# Mutating an antibody Fv against a DUF982 protein

Target, a DUF982 domain-containing protein from Paracoccaceae: MEDQATGLRTIRPVAYQETDNRFRIVSDANGMGKALIEHCDFFDTNYLRAARSCIAFAEGNATPEKVRADFIQALMSAGVFVREG

Starting Fv: VH: QVQLQQSGPRLVRPSQTLSLTCAISGDSISNSRAVWSWIRQSPSRGLEWLGRTYYKGRWYNDYAVSVKSRITVNPDTSRNQFTLQLNSVTPEDTALYYCARIVVEMVLSFIKFIAYWGQGTLVTVSS VL: QSALTQPASVSGSPGQSITISCTGTSSNIGGGQFVNWYQQHPDKAPKVLLYEDSKRASGVSSRFSGSKSGNTASLTISGLQAEDQADYHCSSYASSGQLVFGGGTKLTVL

Folding the sequences together gives this model.
């Protein structure tokens, strides 16, 4: 999955609760990476898997569906509410 | 420029507590993008991670399984330093002890390598 | 016993290429965990050489390269030089979050 305007690989967007009053939407490796670093315990197993998946995805070595699932699971492991849609 | 300066005794008697301090300059111990660790090195075991402390909304501490029952790593935000306490030492705890800072880069990288090491403190455990 | 297994020593002549292996299990390498490599000269602290299996740290020569397959990571040094004589350590974060190291490899340049 790619953004036609940039050539960047994208995922089906994920909305997660960034603050009590705001959701943030992410759709690419950079957005996922920032969210993981901001919200996750650096040594959590789900975070480590998602971090590796984000890098693999950016390099063309993981599917959008795989990285999206890993990302969501890492946010949930950090106690972050994710809105599936 | 980040620098780590170690201090503490170089000789400790068996059964006593080994205590070392690592003073940080050029960064804050509360930097949420840094992880502060103790690592030791001996000829028989090579490099051995002992434990870490880091701040991410709250303080986290993780310890190596091999020393978990005897170790404490404490941050001291007022002095911008962190300490190692290793209880009930034996001669097998004789080693070169390093404090270290693990780097986590923000953009497109989840790097967790040790970029900054203290100068090292050779601690001998002997009668 | 180190969690990651490295050869105790490796030697090579100037200009040669050598490879240092680092073997673990599915819980510390084979599950996709990133491997870091450190170079340590005598009486000095280790210095990061490679991270994320194969990425070179700032200022590290392109003669150093890394790869990983299954449970084994490899550091390759091409065009060996006398200054490469040092100890080399691999490390990873196991699935438990434990930071583990290999036993270290002494490289001698003959």
């Amino acid at each position: 999955m790619e953004d036609q305007a940039t050539g960047l690989r994208t995922i089906r967007p994920v909305a997660y609760q960034e603050t009590d009053n705001r959701f943030r939407i992410v759709s690419d490796a950079n957005g996922m990476g920032k969210a993981l670093i901001e919200h996750c315990d650096f040594f959590d197993t789900n975070y480590l898997r998602a971090a590796r998946s984000c890098i693999a995805f950016a390099e063309g070595n993981a599917t959008p569906e795989k990285v999206r699932a890993d990302f969501i699971q890492a946010l949930m492991s950090a106690g972050v509410f994710v809105r599936e849609g | 420029q980040v620098q780590l300066q170690q201090s503490g005794p170089r000789l400790v008697r068996p059964s006593q507590t080994l205590s070392l301090t690592c003073a940080i300059s050029g960064d804050s111990i509360s930097n949420s993008r840094a992880v502060w660790s103790w690592i030791r090195q001996s000829p028989s075991r090579g490099l051995e991670w002992l434990g870490r402390t880091y701040y991410k909304g709250r303080w986290y501490n993780d310890y190596a399984v091999s020393v978990k029952s005897r170790i404490t790593v404490n941050p001291d935000t007022s002095r911008n330093q962190f300490t190692l306490q290793l209880n009930s030492v034996t001669p097998e705890d004789t080693a070169l002890y390093y404090c270290a800072r693990i780097v986590v880069e923000m953009v497109l990288s989840f790097i967790k390598f040790i970029a900054y090491w203290g100068q090292g403190t050779l601690v001998t455990v002997s009668s | 016993q180190s969690a990651l297994t490295q050869p105790a020593s490796v030697s090579g002549s100037p200009g040669q290429s050598i490879t240092i292996s680092c073997t673990g299990t599915s819980s510390n390498i084979g599950g996709g965990q990133f491997v870091n490599w450190y170079q340590q000269h005598p009486d000095k602290a280790p210095k990061v050489l490679l991270y994320e299996d194969s990425k070179r740290a700032s200022g590290v020569s392109s003669r150093f390269s890394g790869s990983k397959s299954g449970n084994t990571a490899s550091l390759t040094i091409s065009g060996l030089q006398a200054e490469d004589q040092a100890d080399y350590h691999c490390s990873s974060y196991a699935s438990s979050g434990q930071l583990v190291f290999g036993g270290g490899t002494k490289l001698t340049v003959l």

The site comprised a helical surface, including target I37, A51, R52 and I55, and a loop bearing acidic D41 and aromatic F42 and F43. Heavy-chain CDR-H3 lay against the helices, CDR-H2 met the loop, and both antibody chains surrounded F43.

All structures and effects on binding described here were computed rather than measured. Residues are numbered sequentially along each chain. Each mutant was compared with the parent sequence, the best design up to that point, and its mutations were carried forward only if it ranked higher.

## 1. Light-chain Y93R

Y93 in CDR-L3 rested against target F43. Arginine was predicted to be damaging, and the mutant could not be placed reliably on the target. A flexible, charged side chain was probably a poor substitute for a ring beside phenylalanine.

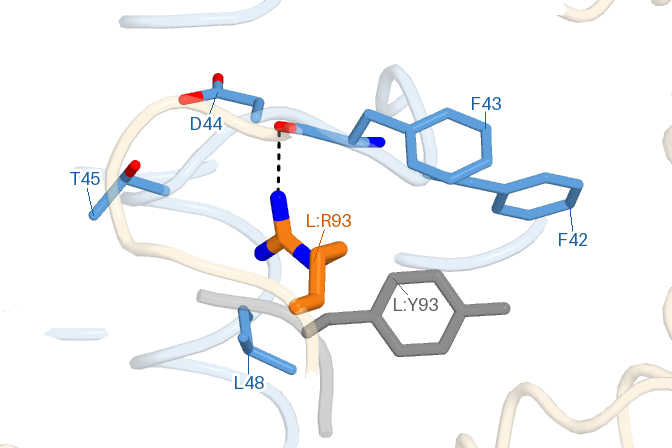
Light-chain Y93R, with the old side chain gray, the new one orange, and target residues including F43, T45 and L48 blue. These views use one predicted model apiece and draw its polar contacts as dashes; a bond that most other predictions lack is treated as absent in the text.

## 2. Light-chain G32P/E52L

The backbone of G32 in CDR-L1 hydrogen-bonded to target R52, while E52 in CDR-L2 grazed target I55. The pair was predicted to impair binding, and no dependable complex emerged. Proline may have distorted the bonding backbone, although its effect was not isolated.

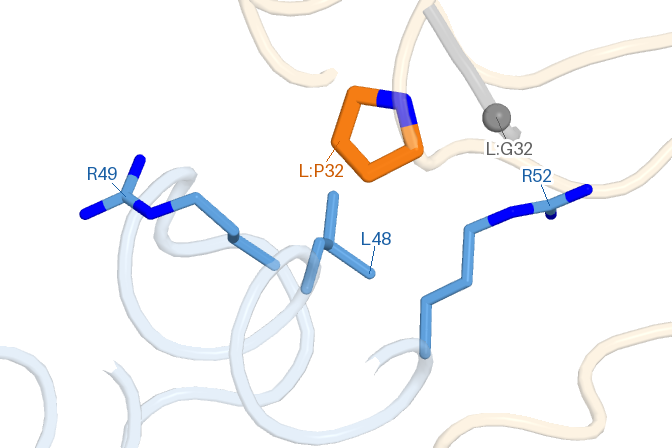
Light-chain G32P beside target L48, R49 and R52.

## 3. Heavy-chain R52G/light-chain F34I

Heavy-chain R52 in CDR-H2 touched target F43, and light-chain F34 in CDR-L1 lay against target R52 and I55. This mutant was predicted to bind more weakly. Its placement was uncertain, but shrinking both side chains plausibly removed support from loop and helix together.

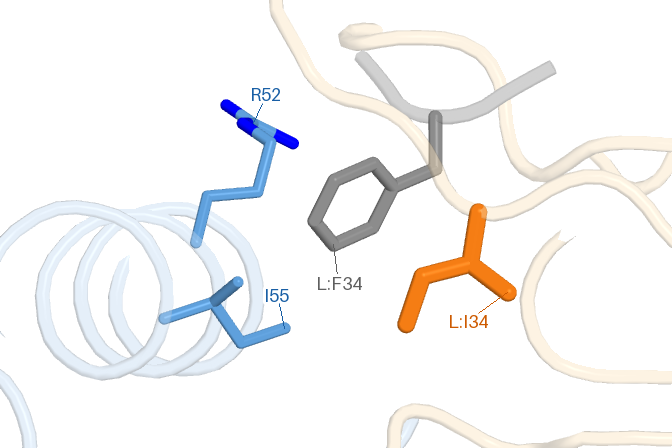
Light-chain F34I beside target R52 and I55.

## 4. Light-chain G31A

G31 in CDR-L1 only brushed target R52. Alanine was predicted to be tolerated, without benefit. The contact stayed marginal, suggesting that the added methyl group had little to press against.

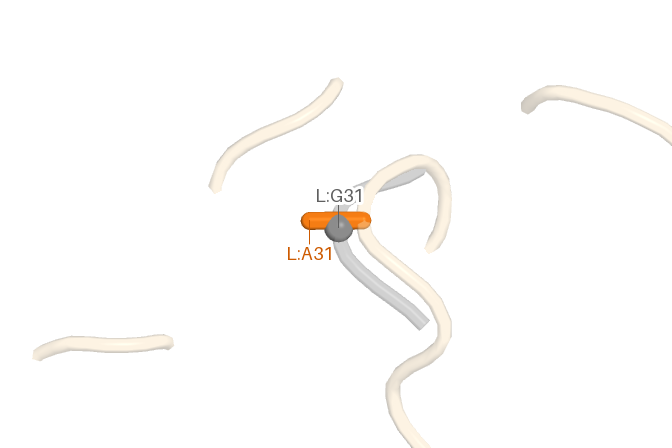
Light-chain G31A, with no target residue near enough to draw.

## 5. Heavy-chain R33P

R33 in CDR-H1 leaned on target I37. Proline left predicted binding about the same. It touched target F42 instead, so one nonpolar contact may simply have replaced another.

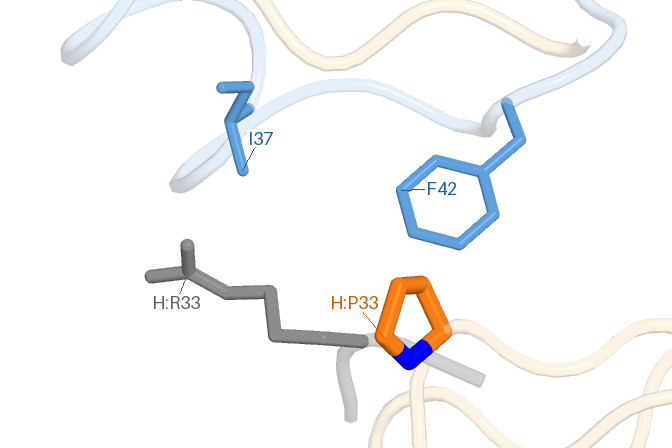
Heavy-chain R33P with target I37 and F42.

## 6. Light-chain E52D

E52 scarcely reached target I55. The shorter aspartate was predicted to be neutral. It made no lasting contact, and the Fv shifted: heavy-chain M106 gained target G33 and heavy-chain F113 gained target F42 and F43, while heavy-chain F110 lost target A51 and I55. These changes may have cancelled out.

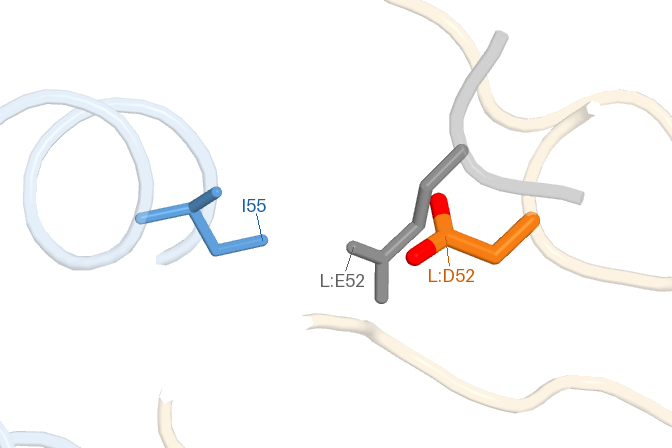
Light-chain E52D near target I55.

## 7. Heavy-chain F110L/K112P

In CDR-H3, F110 contacted a largely nonpolar patch of target G33, L36, I37, Y47, A51, C54 and I55. K112 hydrogen-bonded to the backbone of target F42 and touched F43. The mutant was predicted to bind far more tightly and became the parent sequence.

L110 retained target G33, I37, A51 and I55, and its backbone hydrogen-bonded to Y47. P112 kept the F43 contact but lost lysine's hydrogen bond. Elsewhere, heavy-chain M106 reached target G33, while heavy-chain L108 left target A29. Leucine may have fitted the patch more comfortably, and proline may have stiffened CDR-H3, but neither was tested alone.

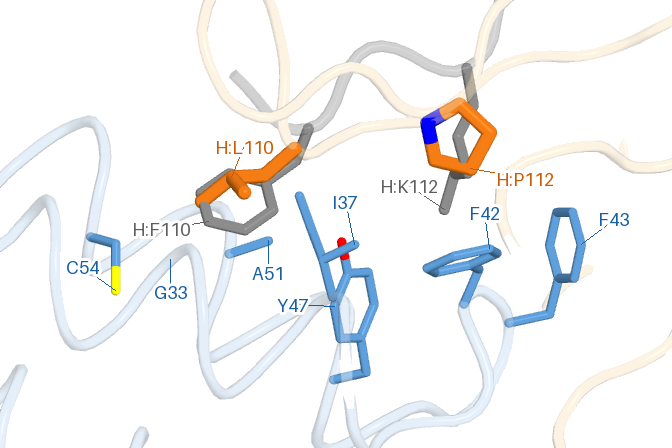
Heavy-chain F110L/K112P among target G33, I37, F42, F43, Y47 and A51.

## 8. Heavy-chain V35S/Y60R

V35 in CDR-H1 touched target F43, and Y60 in CDR-H2 touched target D41. Together the mutations were predicted to impair binding. Both contacts persisted and R60 formed a salt bridge with D41, but heavy-chain K56 lost its hold on target E38 and F42. The new charge pair possibly failed to repay the cost of placing polar serine beside an aromatic ring.

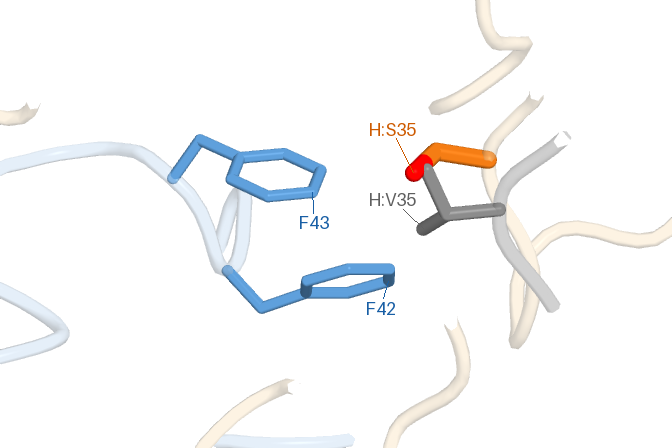
Heavy-chain V35S beside target F42 and F43.

## 9. Heavy-chain M106W

M106 in CDR-H3 lay along target G33, K34 and I37. Tryptophan was predicted to be tolerated. It exchanged I37 for target N30, and heavy-chain L110 gained target C54. The larger ring apparently moved the contact along the helix without improving it.

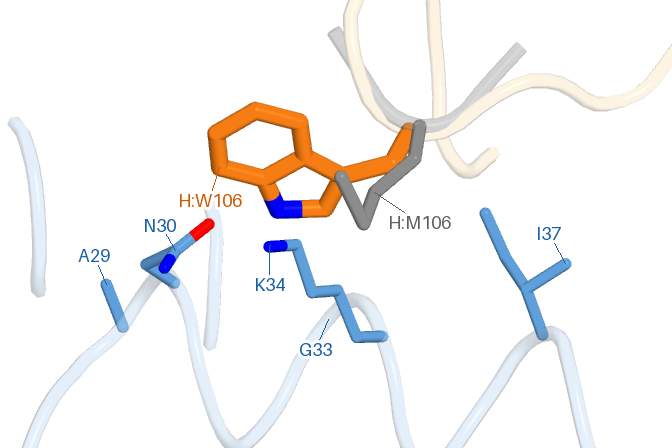
Heavy-chain M106W with target N30, G33, K34 and I37.

## 10. Heavy-chain V104L

V104 in CDR-H3 nestled against target I37 and F42. Leucine was predicted to weaken binding. It kept both partners, while light-chain E52 lost target I55. The contacts offered little explanation, though the longer side chain may have crowded a snug space.

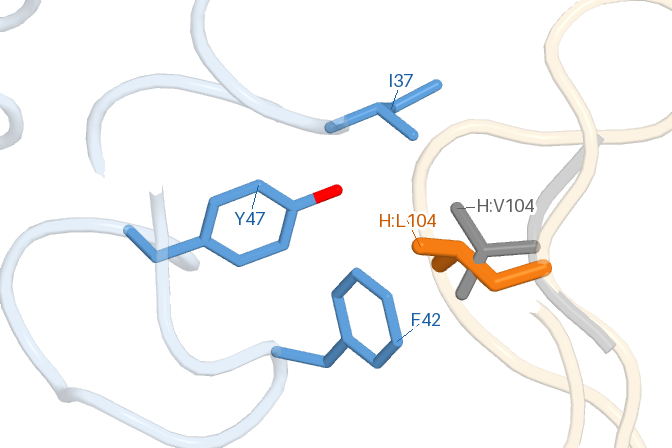
Heavy-chain V104L beside target I37, F42 and Y47.

## 11. Heavy-chain V35I/K56W

V35 contacted target F43. K56 in CDR-H2 hydrogen-bonded to the backbone of target I37, E38 and C40 and touched F42. The combination was predicted to be severely damaging.

I35 added target F42, and W56 spread over target E38 through D41 without those hydrogen bonds. Lysine's ammonium group suits the exposed carbonyls at a helix end, so its loss was the likelier cause, although I35 could have contributed.

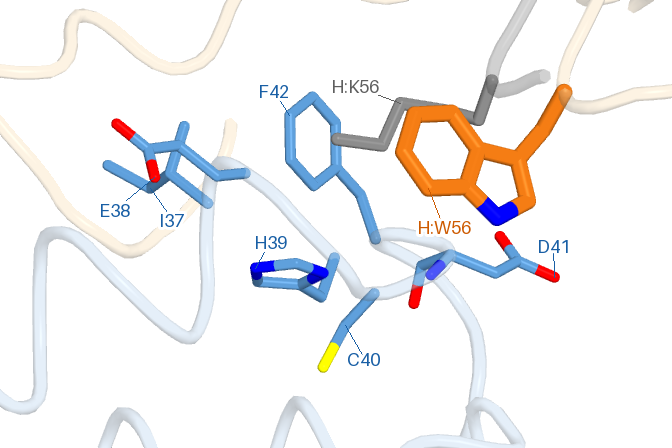
Heavy-chain K56W beside target I37 through F42.

## 12. Light-chain F34Q

F34 covered target R52 and I55. Predicted binding was essentially unchanged with glutamine, which kept only I55. Neighbours may have compensated: light-chain Q33 and the backbone of light-chain Y93 engaged target R52, although light-chain S95 lost its hydrogen bond to target T45.

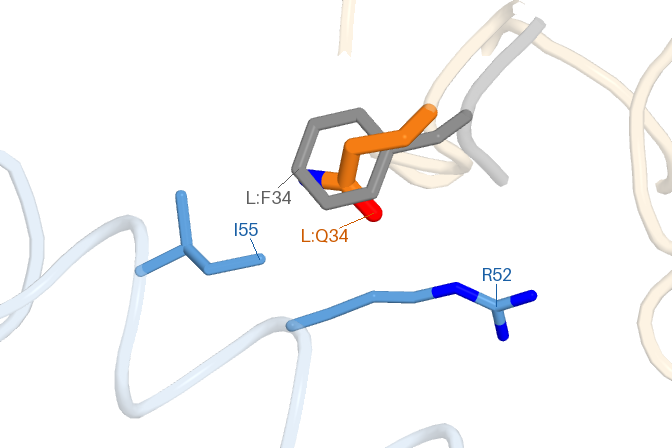
Light-chain F34Q with target R52 and I55.

## 13. Heavy-chain Y54F/light-chain F34Y

Heavy-chain Y54 in CDR-H2 hydrogen-bonded to target D41 and lay against D41 and F43. Light-chain F34 touched target R52 and I55. The exchange was predicted to be tolerated. Both rings kept their partners while the D41 hydrogen bond disappeared, suggesting that it mattered little, unless the light-chain mutation offset its loss.

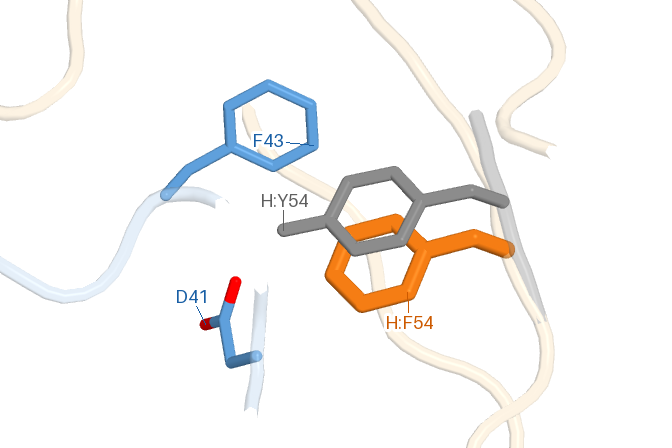
Heavy-chain Y54F beside target D41 and F43.

## 14. Heavy-chain L110E/light-chain E52Y

Heavy-chain L110 occupied the nonpolar helical patch with its backbone bonded to target Y47, and light-chain E52 touched target I55. This mutant was predicted to bind more weakly. The Fv moved, leaving E110 just grazing target N30 and Y52 without a stable partner. Burying a carboxylate is costly, which probably drove E110 out, though the two mutations were not separated.

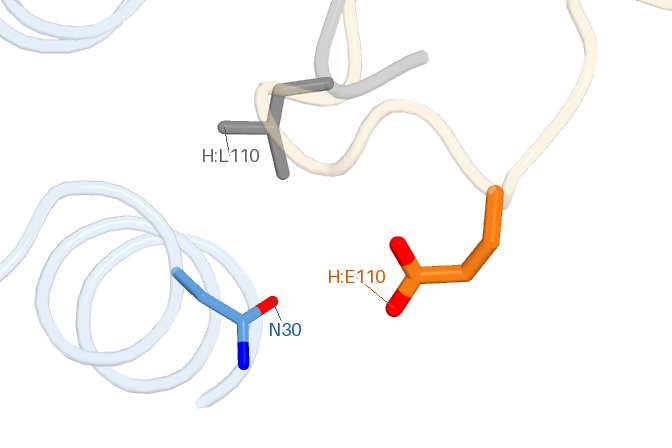
Heavy-chain L110E near target N30, with the old binder overlaid on the new pose.

## 15. Heavy-chain Y54V

Y54 still hydrogen-bonded to target D41, with its ring against D41 and F43. Valine was predicted to be advantageous and entered the parent sequence.

V54 itself hardly reached D41, but heavy-chain R52 now formed a salt bridge with that aspartate. Heavy-chain V35 gained target F42, and heavy-chain framework residue W49 gained target F43. Since the mutant carrying Y54F had been neutral, removing the ring probably mattered, giving neighbours room to close around the target loop.

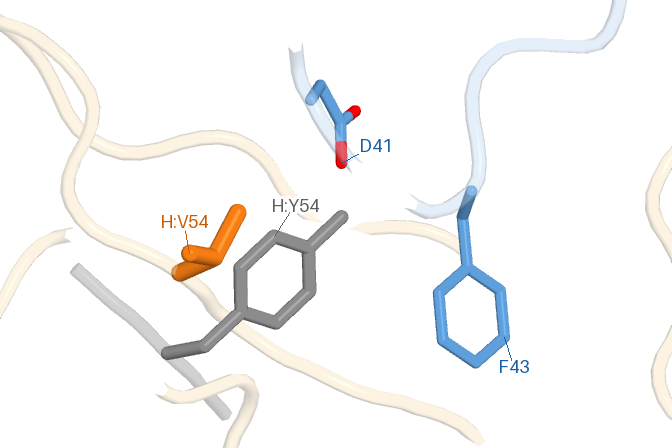
Heavy-chain Y54V with target D41 and F43.

## 16. Heavy-chain R52Y

Heavy-chain R52 paired with the charge of target D41 and touched F43. Tyrosine was predicted to improve binding greatly and was carried forward.

Y52 lay against both residues and hydrogen-bonded to D41. Heavy-chain Y60 regained target D41, heavy-chain V107 and L108 reached target G33 and A29 respectively, and heavy-chain D62 no longer sat near the like charge of D41. Tyrosine plausibly served both sides of this loop, offering a hydroxyl to the acid and a ring to the phenylalanine.

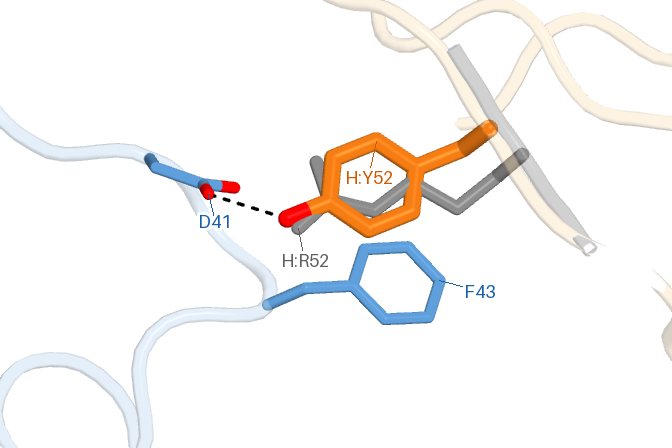
Heavy-chain R52Y beside target D41 and F43.

## 17. Heavy-chain I102V

I102 in CDR-H3 touched target F43. Valine was predicted to make no appreciable difference and was not retained. The contact survived, so isoleucine's extra methyl group appeared dispensable.

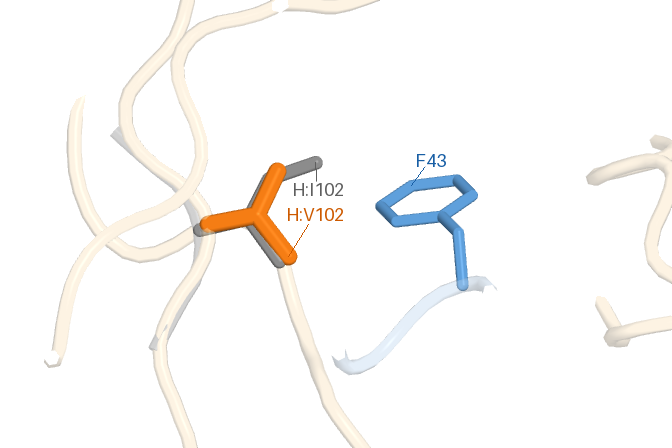
Heavy-chain I102V beside target F43.

## The final design and the target's preferences

The best design carried heavy-chain R52Y/Y54V/F110L/K112P with an unchanged light chain. It was predicted to bind far more tightly than the starting Fv, through a confidently modelled interface.

Final Fv: VH: QVQLQQSGPRLVRPSQTLSLTCAISGDSISNSRAVWSWIRQSPSRGLEWLGYTVYKGRWYNDYAVSVKSRITVNPDTSRNQFTLQLNSVTPEDTALYYCARIVVEMVLSLIPFIAYWGQGTLVTVSS VL: QSALTQPASVSGSPGQSITISCTGTSSNIGGGQFVNWYQQHPDKAPKVLLYEDSKRASGVSSRFSGSKSGNTASLTISGLQAEDQADYHCSSYASSGQLVFGGGTKLTVL

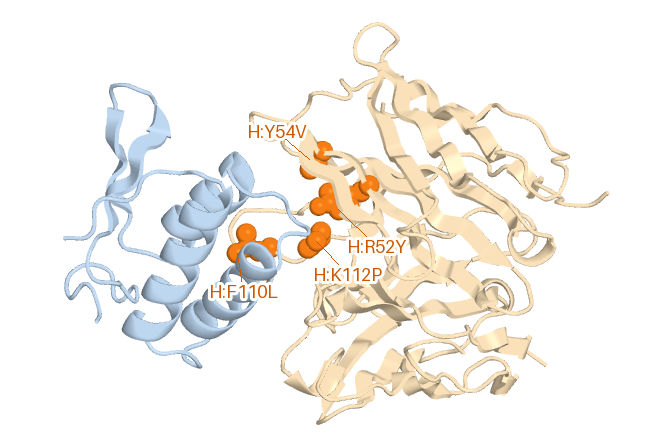
The final complex, with the target pale blue, the Fv pale orange and the mutated side chains as orange spheres.

The predictions favored a nonpolar, partly aromatic enclosure for target F42 and F43, supplied by heavy-chain V35, W49, Y52, I102, V104 and P112 and light-chain Y93 and L99. Near target D41, they favored tyrosine at heavy-chain 52 with a small valine at 54, while heavy-chain K56 bonded to the target backbone. On the helical patch they favored heavy-chain L110, introduced together with P112.

Heavy-chain 33 and 106 and light-chain 31 and 34 accepted some substitutions without predicted gain. The predictions argued against arginine at light-chain 93 and leucine at heavy-chain 104. Less directly, paired mutations warned against charge at heavy-chain 110, serine at heavy-chain 35, proline at light-chain 32 and, especially, tryptophan in place of heavy-chain K56.